User: What chemical problem does this site pose for a nanobody? The target is a regulatory GntR family protein from Micromonosporaceae, possibly just one domain of it.

Target: MPVKPKWEQLVDHLRSQIESGELSPGDQLPSTAQLREQHNVSTTVVRRAILMLQMQGIVQGVHGLGVFVADRDEAAGS

Starting nanobody: QVQLQESGGGLVQAGGSLRLSCAASEHPGSDDVMGWFRQAPGKEREFVAAIYGSGTGAYYADSVKGRFTISRDNAKRTQYLQMSSLKPEDTAVYYCAALLPGDDSDYDDAMEYWGQGTQVTVSS

A model of the two together, with the target as the first chain:
């Protein structure tokens, strides 16, 4: 069984989904309620994980709409 | 409104070390995320390192893992980026950043704060 904190486990899981293409740039992440239920974790755990993904630039928040997979590799249209 | 101020940048020889500091005007909470980004001329701003406000968990970009260490001094409202084994490719403006959680559902209301940046130049 994993011994990592739950928020670290959730960060790693979501990163894996994004790296594998299961979640693609521009896709919206599940809501806080959905992540709580899907992973059997608290709201605090979900918020910690998402905030860390946001800091890393892997996801981005759009105020009032949700959290989306970032398009970092496609930002340079030059 | 949180203000962040970086310091400690400068010119250093390749292989050298430098420590950046970021002081916050207000106390970031334990659930906040603090971090560093950098931007070299002609490139996009890129993630360098992050740490939770609680002092748990640190994440690093692959390009700096093993060479840089992020840490916090909660009593001083200051975070540090210890840079070692510096390379010319580390030359950039380094920005301190903070993300504070909001209270709204759907975690789409994080508040984002940035410093003005500090120049790090690594000579070959």
């Amino acid at each position: 069984m994993p011994v990592k904190p739950k928020w670290e486990q959730l960060v790693d899981h979501l990163r894996s989904q994004i790296e594998s293409g299961e979640l693609s740039p521009g896709d919206q992440l599940p809501s806080t309620a959905q992540l709580r239920e899907q992973h059997n974790v608290s709201t605090t755990v979900v918020r910690r994980a998402i905030l860390m993904l946001q800091m890393q630039g892997i996801v981005q928040g759009v105020h009032g709409l949700g959290v989306f997979v970032a398009d970092r590799d496609e930002a340079a249209g030059s | 409104q949180v203000q962040l101020q970086e310091s400690g940048g400068g010119l250093v020889q390749a292989g050298g070390s430098l420590r950046l500091s970021c002081a916050a005007s207000e106390h970031p909470g334990s659930d906040d995320v603090m971090g560093w980004f950098r931007q070299a001329p002609g490139k996009e701003r890129e993630f360098v390192a992050a740490i939770y406000g609680s002092g748990t968990g640190a994440y690093y970009a692959d390009s700096v893992k093993g060479r840089f260490t992020i840490s916090r001094d909660n009593a001083k409202r200051t975070q540090y980026l210890q840079m070692s084994s510096l390379k010319p490719e580390d030359t950039a403006v380094y920005y301190c950043a903070a993300l504070l959680p909001g209270d709204d559902s759907d975690y789409d209301d994080a508040m984002e704060y940035w410093g003005q940046g500090t120049q790090v130049t690594v000579s070959s």

Advisor: The binder has to cover a greasy helical patch, target L51, M52 and M55, while accommodating charged neighbours such as target E8, R47 and R48. Initially, binder V33 and L99 rest on the patch, Y52 and Y59 reach over from CDR2, and D31 pairs with target R48. Numbering is sequential along each chain, not by an antibody scheme. All structures and binding effects here, however plausible, are computed rather than measured.

User: Each round modifies the incumbent, the best binder so far. What do the swaps M34V and Y107R do?

Advisor: Predicted affinity increases, and both carry forward. Binder Y107 lies against target T32, whereas R107 makes a backbone-to-backbone hydrogen bond with target G64. Binder D108 also gains hydrogen bonds to target V62 and H63. Position 34 only grazes target M55 either way, so a better seated CDR3 is a plausible cause, though neither swap is tested alone.

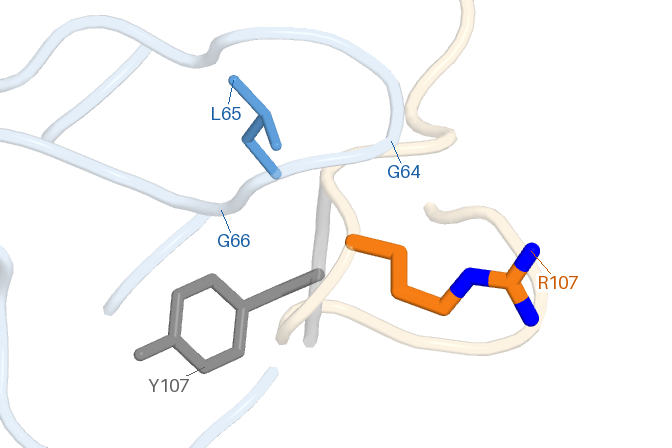
Y107R beside target G64, L65 and G66, with the old side chain overlaid in gray, the new one orange and the target blue. Each close-up shows one of several predicted models, with close polar atoms joined by dashes; the discussion ignores those that don't recur across predictions.

User: What about G29A, Y52F and E112R?

Advisor: This variant is predicted to bind more tightly and becomes the incumbent. Binder F52 keeps its ring against target W7, R48 and M52, giving up tyrosine's hydrogen bond to the R48 backbone. Unlike E112, binder R112 engages the target, touching M55 and hydrogen bonding to the Q54 and M55 backbones. Arginine suits exposed carbonyls, which may outweigh the loss of binder D31's salt bridge. Position 29 makes no lasting contact.

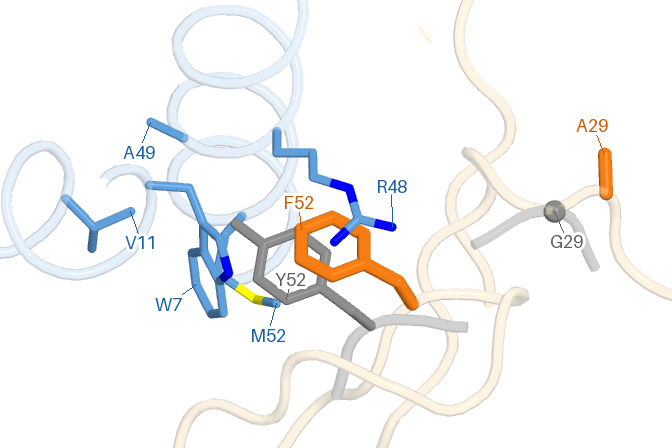
Y52F and G29A, with target W7, R48 and M52.

User: And D104G, R107S and D108F?

Advisor: Predicted affinity is essentially unchanged, so the incumbent stays. In its model, binder R107 no longer has a steady partner, whereas the variant's S107 finds target L51. Position 108 only skims the surface with either side chain, and 104 stays free. Even a new salt bridge from binder D62 to target R15 brings no net gain.

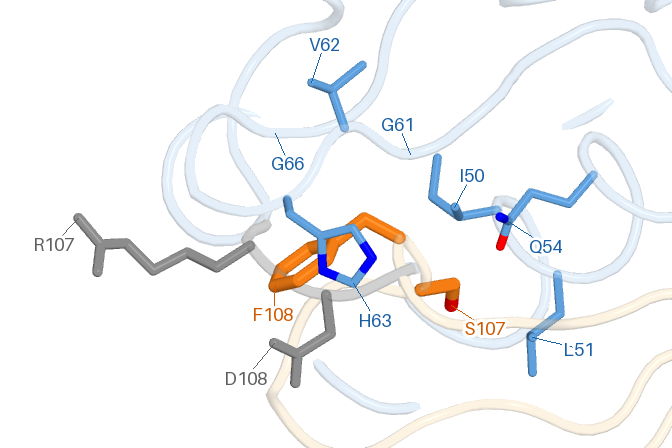
D108F and R107S near target L51, Q54, G61 and H63.

User: How do G35E, G57L and P101N fare?

Advisor: They rank far lower and are dropped. No reliable pose emerges, so only the old contacts offer clues. Binder G35 sits close to target M55, where glutamate could bury a charge, and N101 would put a polar amide where proline meets target L51. Leucine also adds bulk near target W7. Any of these could contribute.

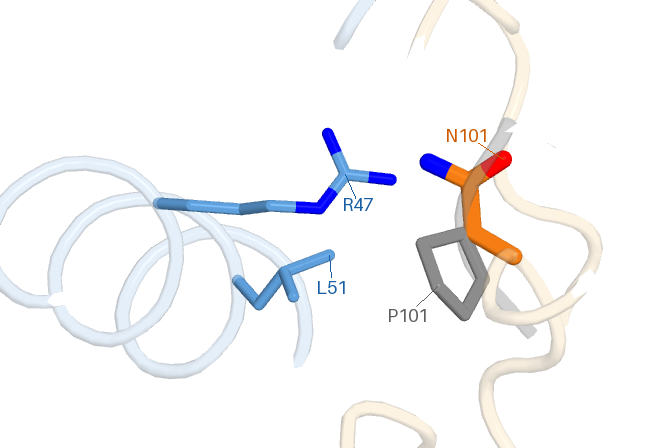
P101N laid onto the incumbent's pose, with target R47 and L51.

User: What follows from D104G, D106G and R107S?

Advisor: The predicted effect is neutral, and none is kept. Binder D106 gives up its hydrogen bonds to target T32, while S107 gains contact with target I50 and a backbone hydrogen bond to Q54. Binder D31 also pairs with target R47. The gains and losses may cancel.

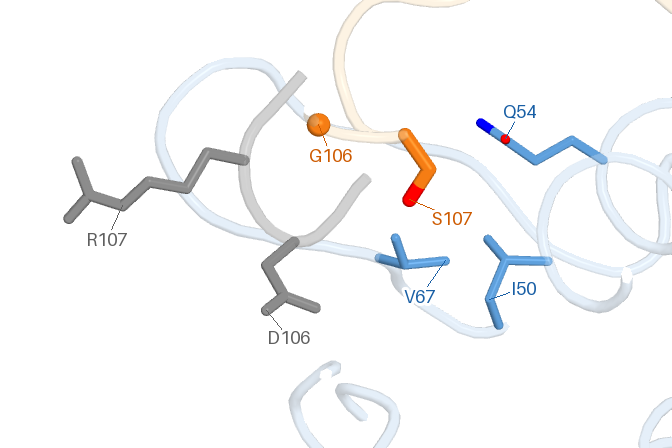
R107S and D106G, with target I50, Q54 and V67.

User: What happens with G57R, Y59S and D106Q?

Advisor: Predicted affinity decreases sharply. Binder Y59 spans target W7, E8, V11, M52 and Q56 and hydrogen bonds to D12 and R15; serine reaches only M52 and Q56. Binder Q106 loses the bonds to target T32, and a new salt bridge from binder R57 to target E8 does not compensate. Since the T32 bonds also vanish in the preceding neutral round, the missing tyrosine is the likelier cause.

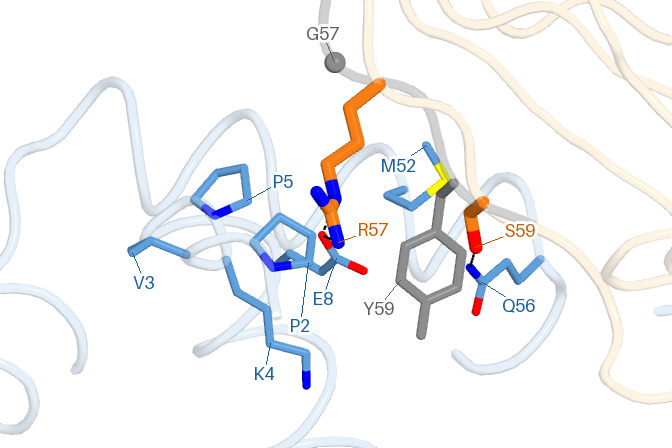
Y59S and G57R, with target P5, E8, M52 and Q56.

User: And G57L, A58L and D106S?

Advisor: These are predicted to impair binding severely. Binder L57 gains contact with target W7 and R48, while L58 remains peripheral. Binder S106 lets go of target T32, and binder V33 loses target M52. Extra bulk in CDR2 may disturb the fit over the greasy patch, but the contacts do not clearly explain so large a drop.

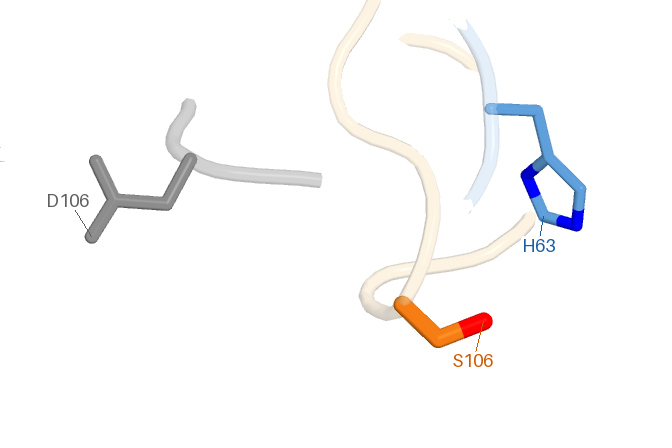
D106S, with target H63.

User: What of R107S with A110T?

Advisor: The pair is predicted to bind much more weakly. Position 107 has no stable contact before or after, and binder T110 meets target L51 where alanine only brushes target Q54. The contacts leave the loss unexplained. R107S appears in two neutral rounds, so suspicion falls on threonine, whose branched side chain may distort the loop.

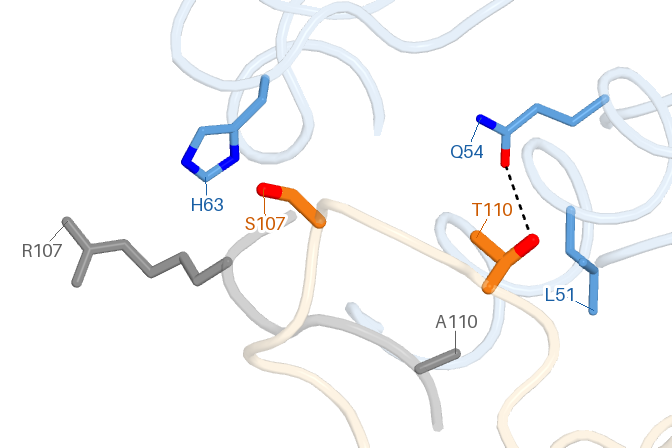
R107S and A110T near target L51, Q54 and H63.

User: How about D108F with A110V?

Advisor: The predicted effect is strongly negative. Binder F108 settles against target I50 and V67 and makes a backbone hydrogen bond to Q54, but V110 hardly engages, and binder R112 loses its bond to the target M55 backbone. Both branched replacements for A110 accompany large losses, suggesting that this position needs to stay small.

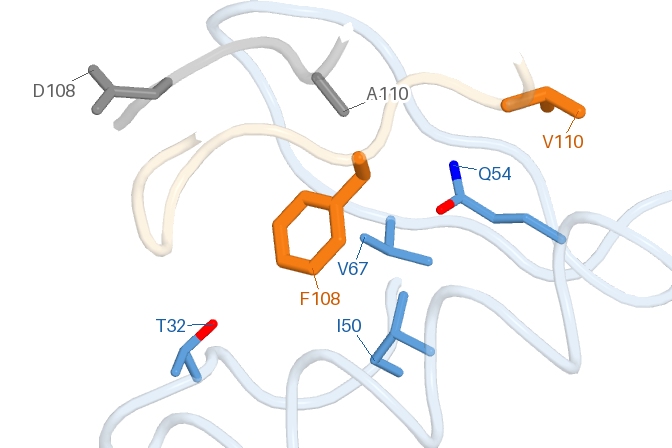
D108F and A110V, with target I50, Q54 and V67.

User: What do A50W and Y59E do?

Advisor: Predicted affinity decreases steeply, and the model finds no dependable pose. Binder A50 lies against target M52, where tryptophan probably lacks room. Y59E replaces a broad aromatic surface with a negative charge near target E8 and D12, inviting repulsion. The two effects cannot be separated.

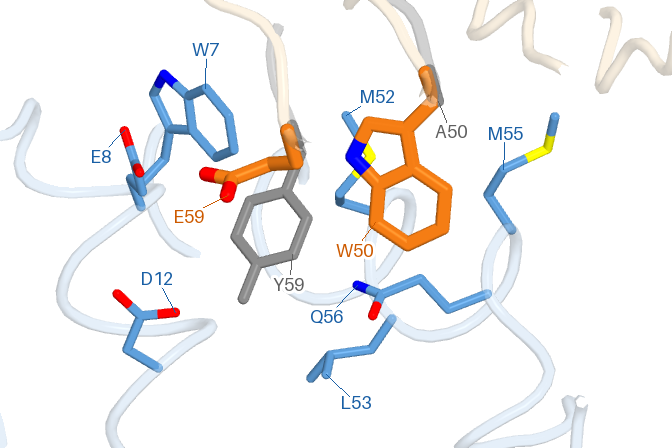
Y59E and A50W laid onto the incumbent's pose, with target E8, D12 and M52.

User: And P101V, D106G and D108F?

Advisor: This combination is predicted to improve binding and becomes the incumbent. Where binder D108 merely grazes target H63, F108 lies against target R47, I50 and V67, with backbone hydrogen bonds to Q54 and G61. A phenyl ring suits those aliphatic surfaces better than a carboxylate. Binder V101 keeps proline's contact with target L51, while G106 releases target T32. Binder D31 regains target R48, and binder R112 bonds to the backbone of target E74.

D108F also appears in a neutral round and a losing one, so its company matters. Removing a proline and adding a glycine may give the loop freedom to seat the ring without strain.

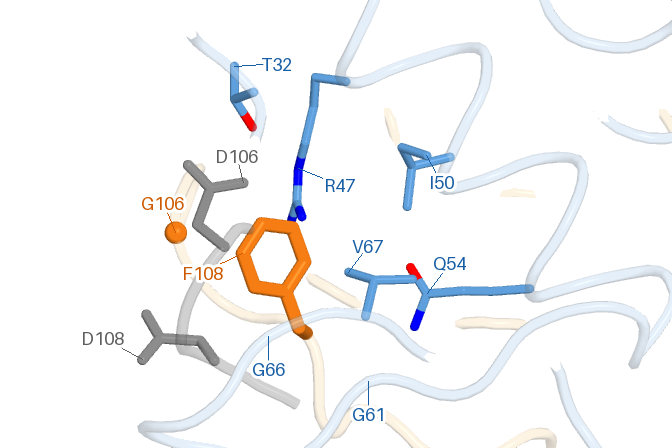
D108F and D106G, with target T32, R47, I50, Q54 and V67.

User: What comes of S30T, D104T and R107F?

Advisor: The variant ranks about level with the incumbent and is not adopted. Binder F107 covers target R47, I50, L51 and V67, far more than arginine does, and takes up a backbone bond to Q54. However, binder F108 loses its hold on target R47, Q54 and G61, so the rings appear to compete for one surface. Binder T104 preserves the backbone bond to target R47, and position 30 stays marginal.

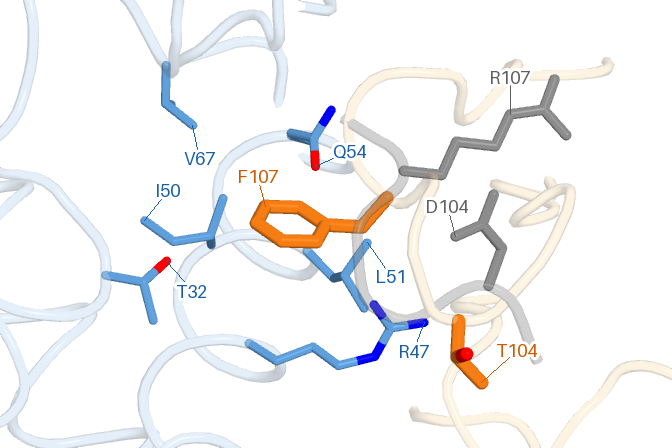
R107F and D104T, with target R47, I50, L51 and V67.

User: How do F52I, S54N and D109G compare?

Advisor: They rank much lower. Binder I52 retains target R48 and M52 but loses W7, perhaps because it lacks the ring's flat reach. Binder G109 gives up target H63, and N54 loses serine's faint contact with target R48. The salt bridge from binder D31 goes too, as does binder F108's contact with target R47, so the damage may be shared.

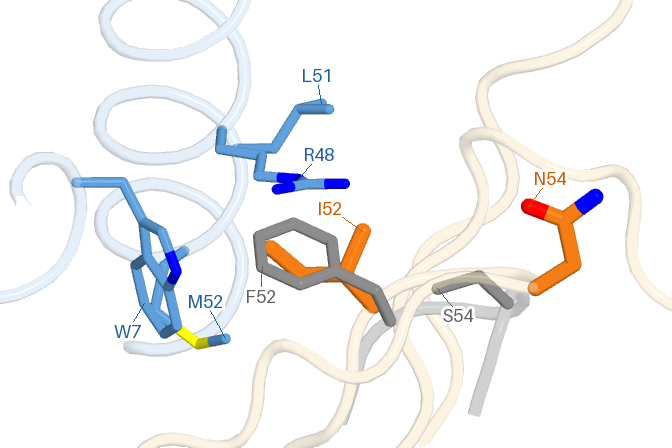
F52I and S54N beside target W7, R48 and M52.

User: What happens with G35E, L99F and F108S?

Advisor: Predicted affinity decreases greatly, and no reliable pose emerges. Serine removes binder F108's ring from target I50 and V67. Binder F99 may overfill leucine's place against target L51, Q54 and M55, and binder E35 would again bring charge toward target M55.

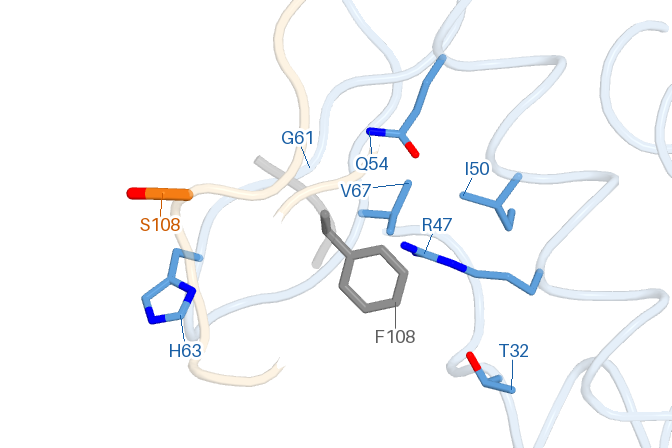
F108S laid onto the incumbent's pose, with target R47, I50 and V67.

User: What about Y59L, A98V and R112L?

Advisor: The design is predicted to bind far more weakly. Binder L59 still touches target W7, E8 and M52, but cannot supply tyrosine's hydrogen bonds to D12 and R15. Binder L112 likewise forfeits the bonds to the target M55 and E74 backbones, while position 98 has little contact either way. Hydrophobicity alone seems insufficient along these polar edges.

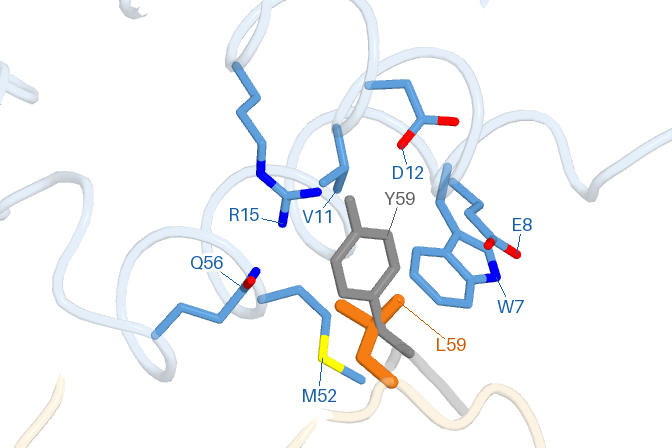
Y59L, with target W7, E8, D12, R15 and M52.

User: And G35V with D109G?

Advisor: The predicted effect is strongly negative, with no trustworthy pose. Valine may crowd the gap between binder G35 and target M55, suggesting that size matters there even without charge. D109G also removes the side chain at a position touching target H63, so blame remains divided.

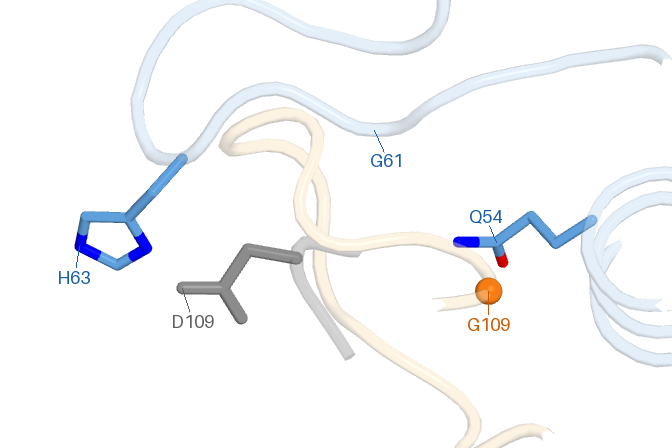
D109G laid onto the incumbent's pose, with target Q54, G61 and H63.

User: Which design ranks highest overall?

Advisor: The one carrying G29A, M34V, Y52F, P101V, D106G, Y107R, D108F and E112R. It ranks far above the start, with a confidently predicted interface.

Final nanobody: QVQLQESGGGLVQAGGSLRLSCAASEHPASDDVVGWFRQAPGKEREFVAAIFGSGTGAYYADSVKGRFTISRDNAKRTQYLQMSSLKPEDTAVYYCAALLVGDDSGRFDAMRYWGQGTQVTVSS

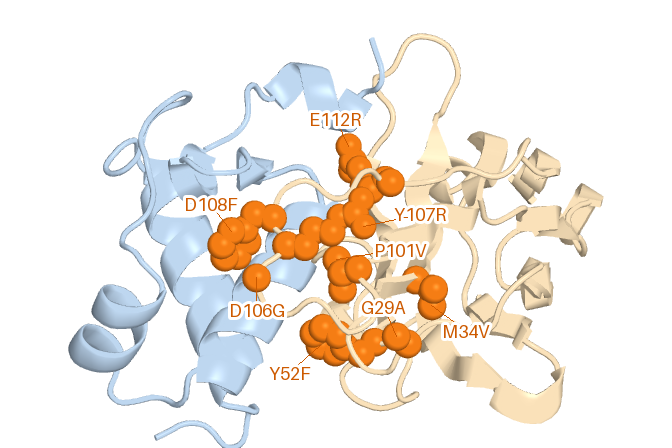
The final complex, with the target pale blue, the binder pale orange and the changed side chains as orange spheres.

User: What does this target want from a binder?

Advisor: The predictions favor a nonpolar centre, with binder V33, F37, A50, L99 and V101 covering target L51, M52 and M55. Around it they favor aromatic rings: binder F52 against target W7, binder Y59 bonding to target D12 and R15, and binder F108 on target I50 and V67, in a loop that also carries V101 and G106. Binder R112 suits the target's backbone carbonyls, and binder D31 complements target R48.

They disfavor enlarging binder G35, G57, A50 or A110, or stripping Y59 or D109, although every such swap comes with others. A second ring at binder 107 brings no evident benefit, and added contacts do not by themselves mean higher predicted affinity.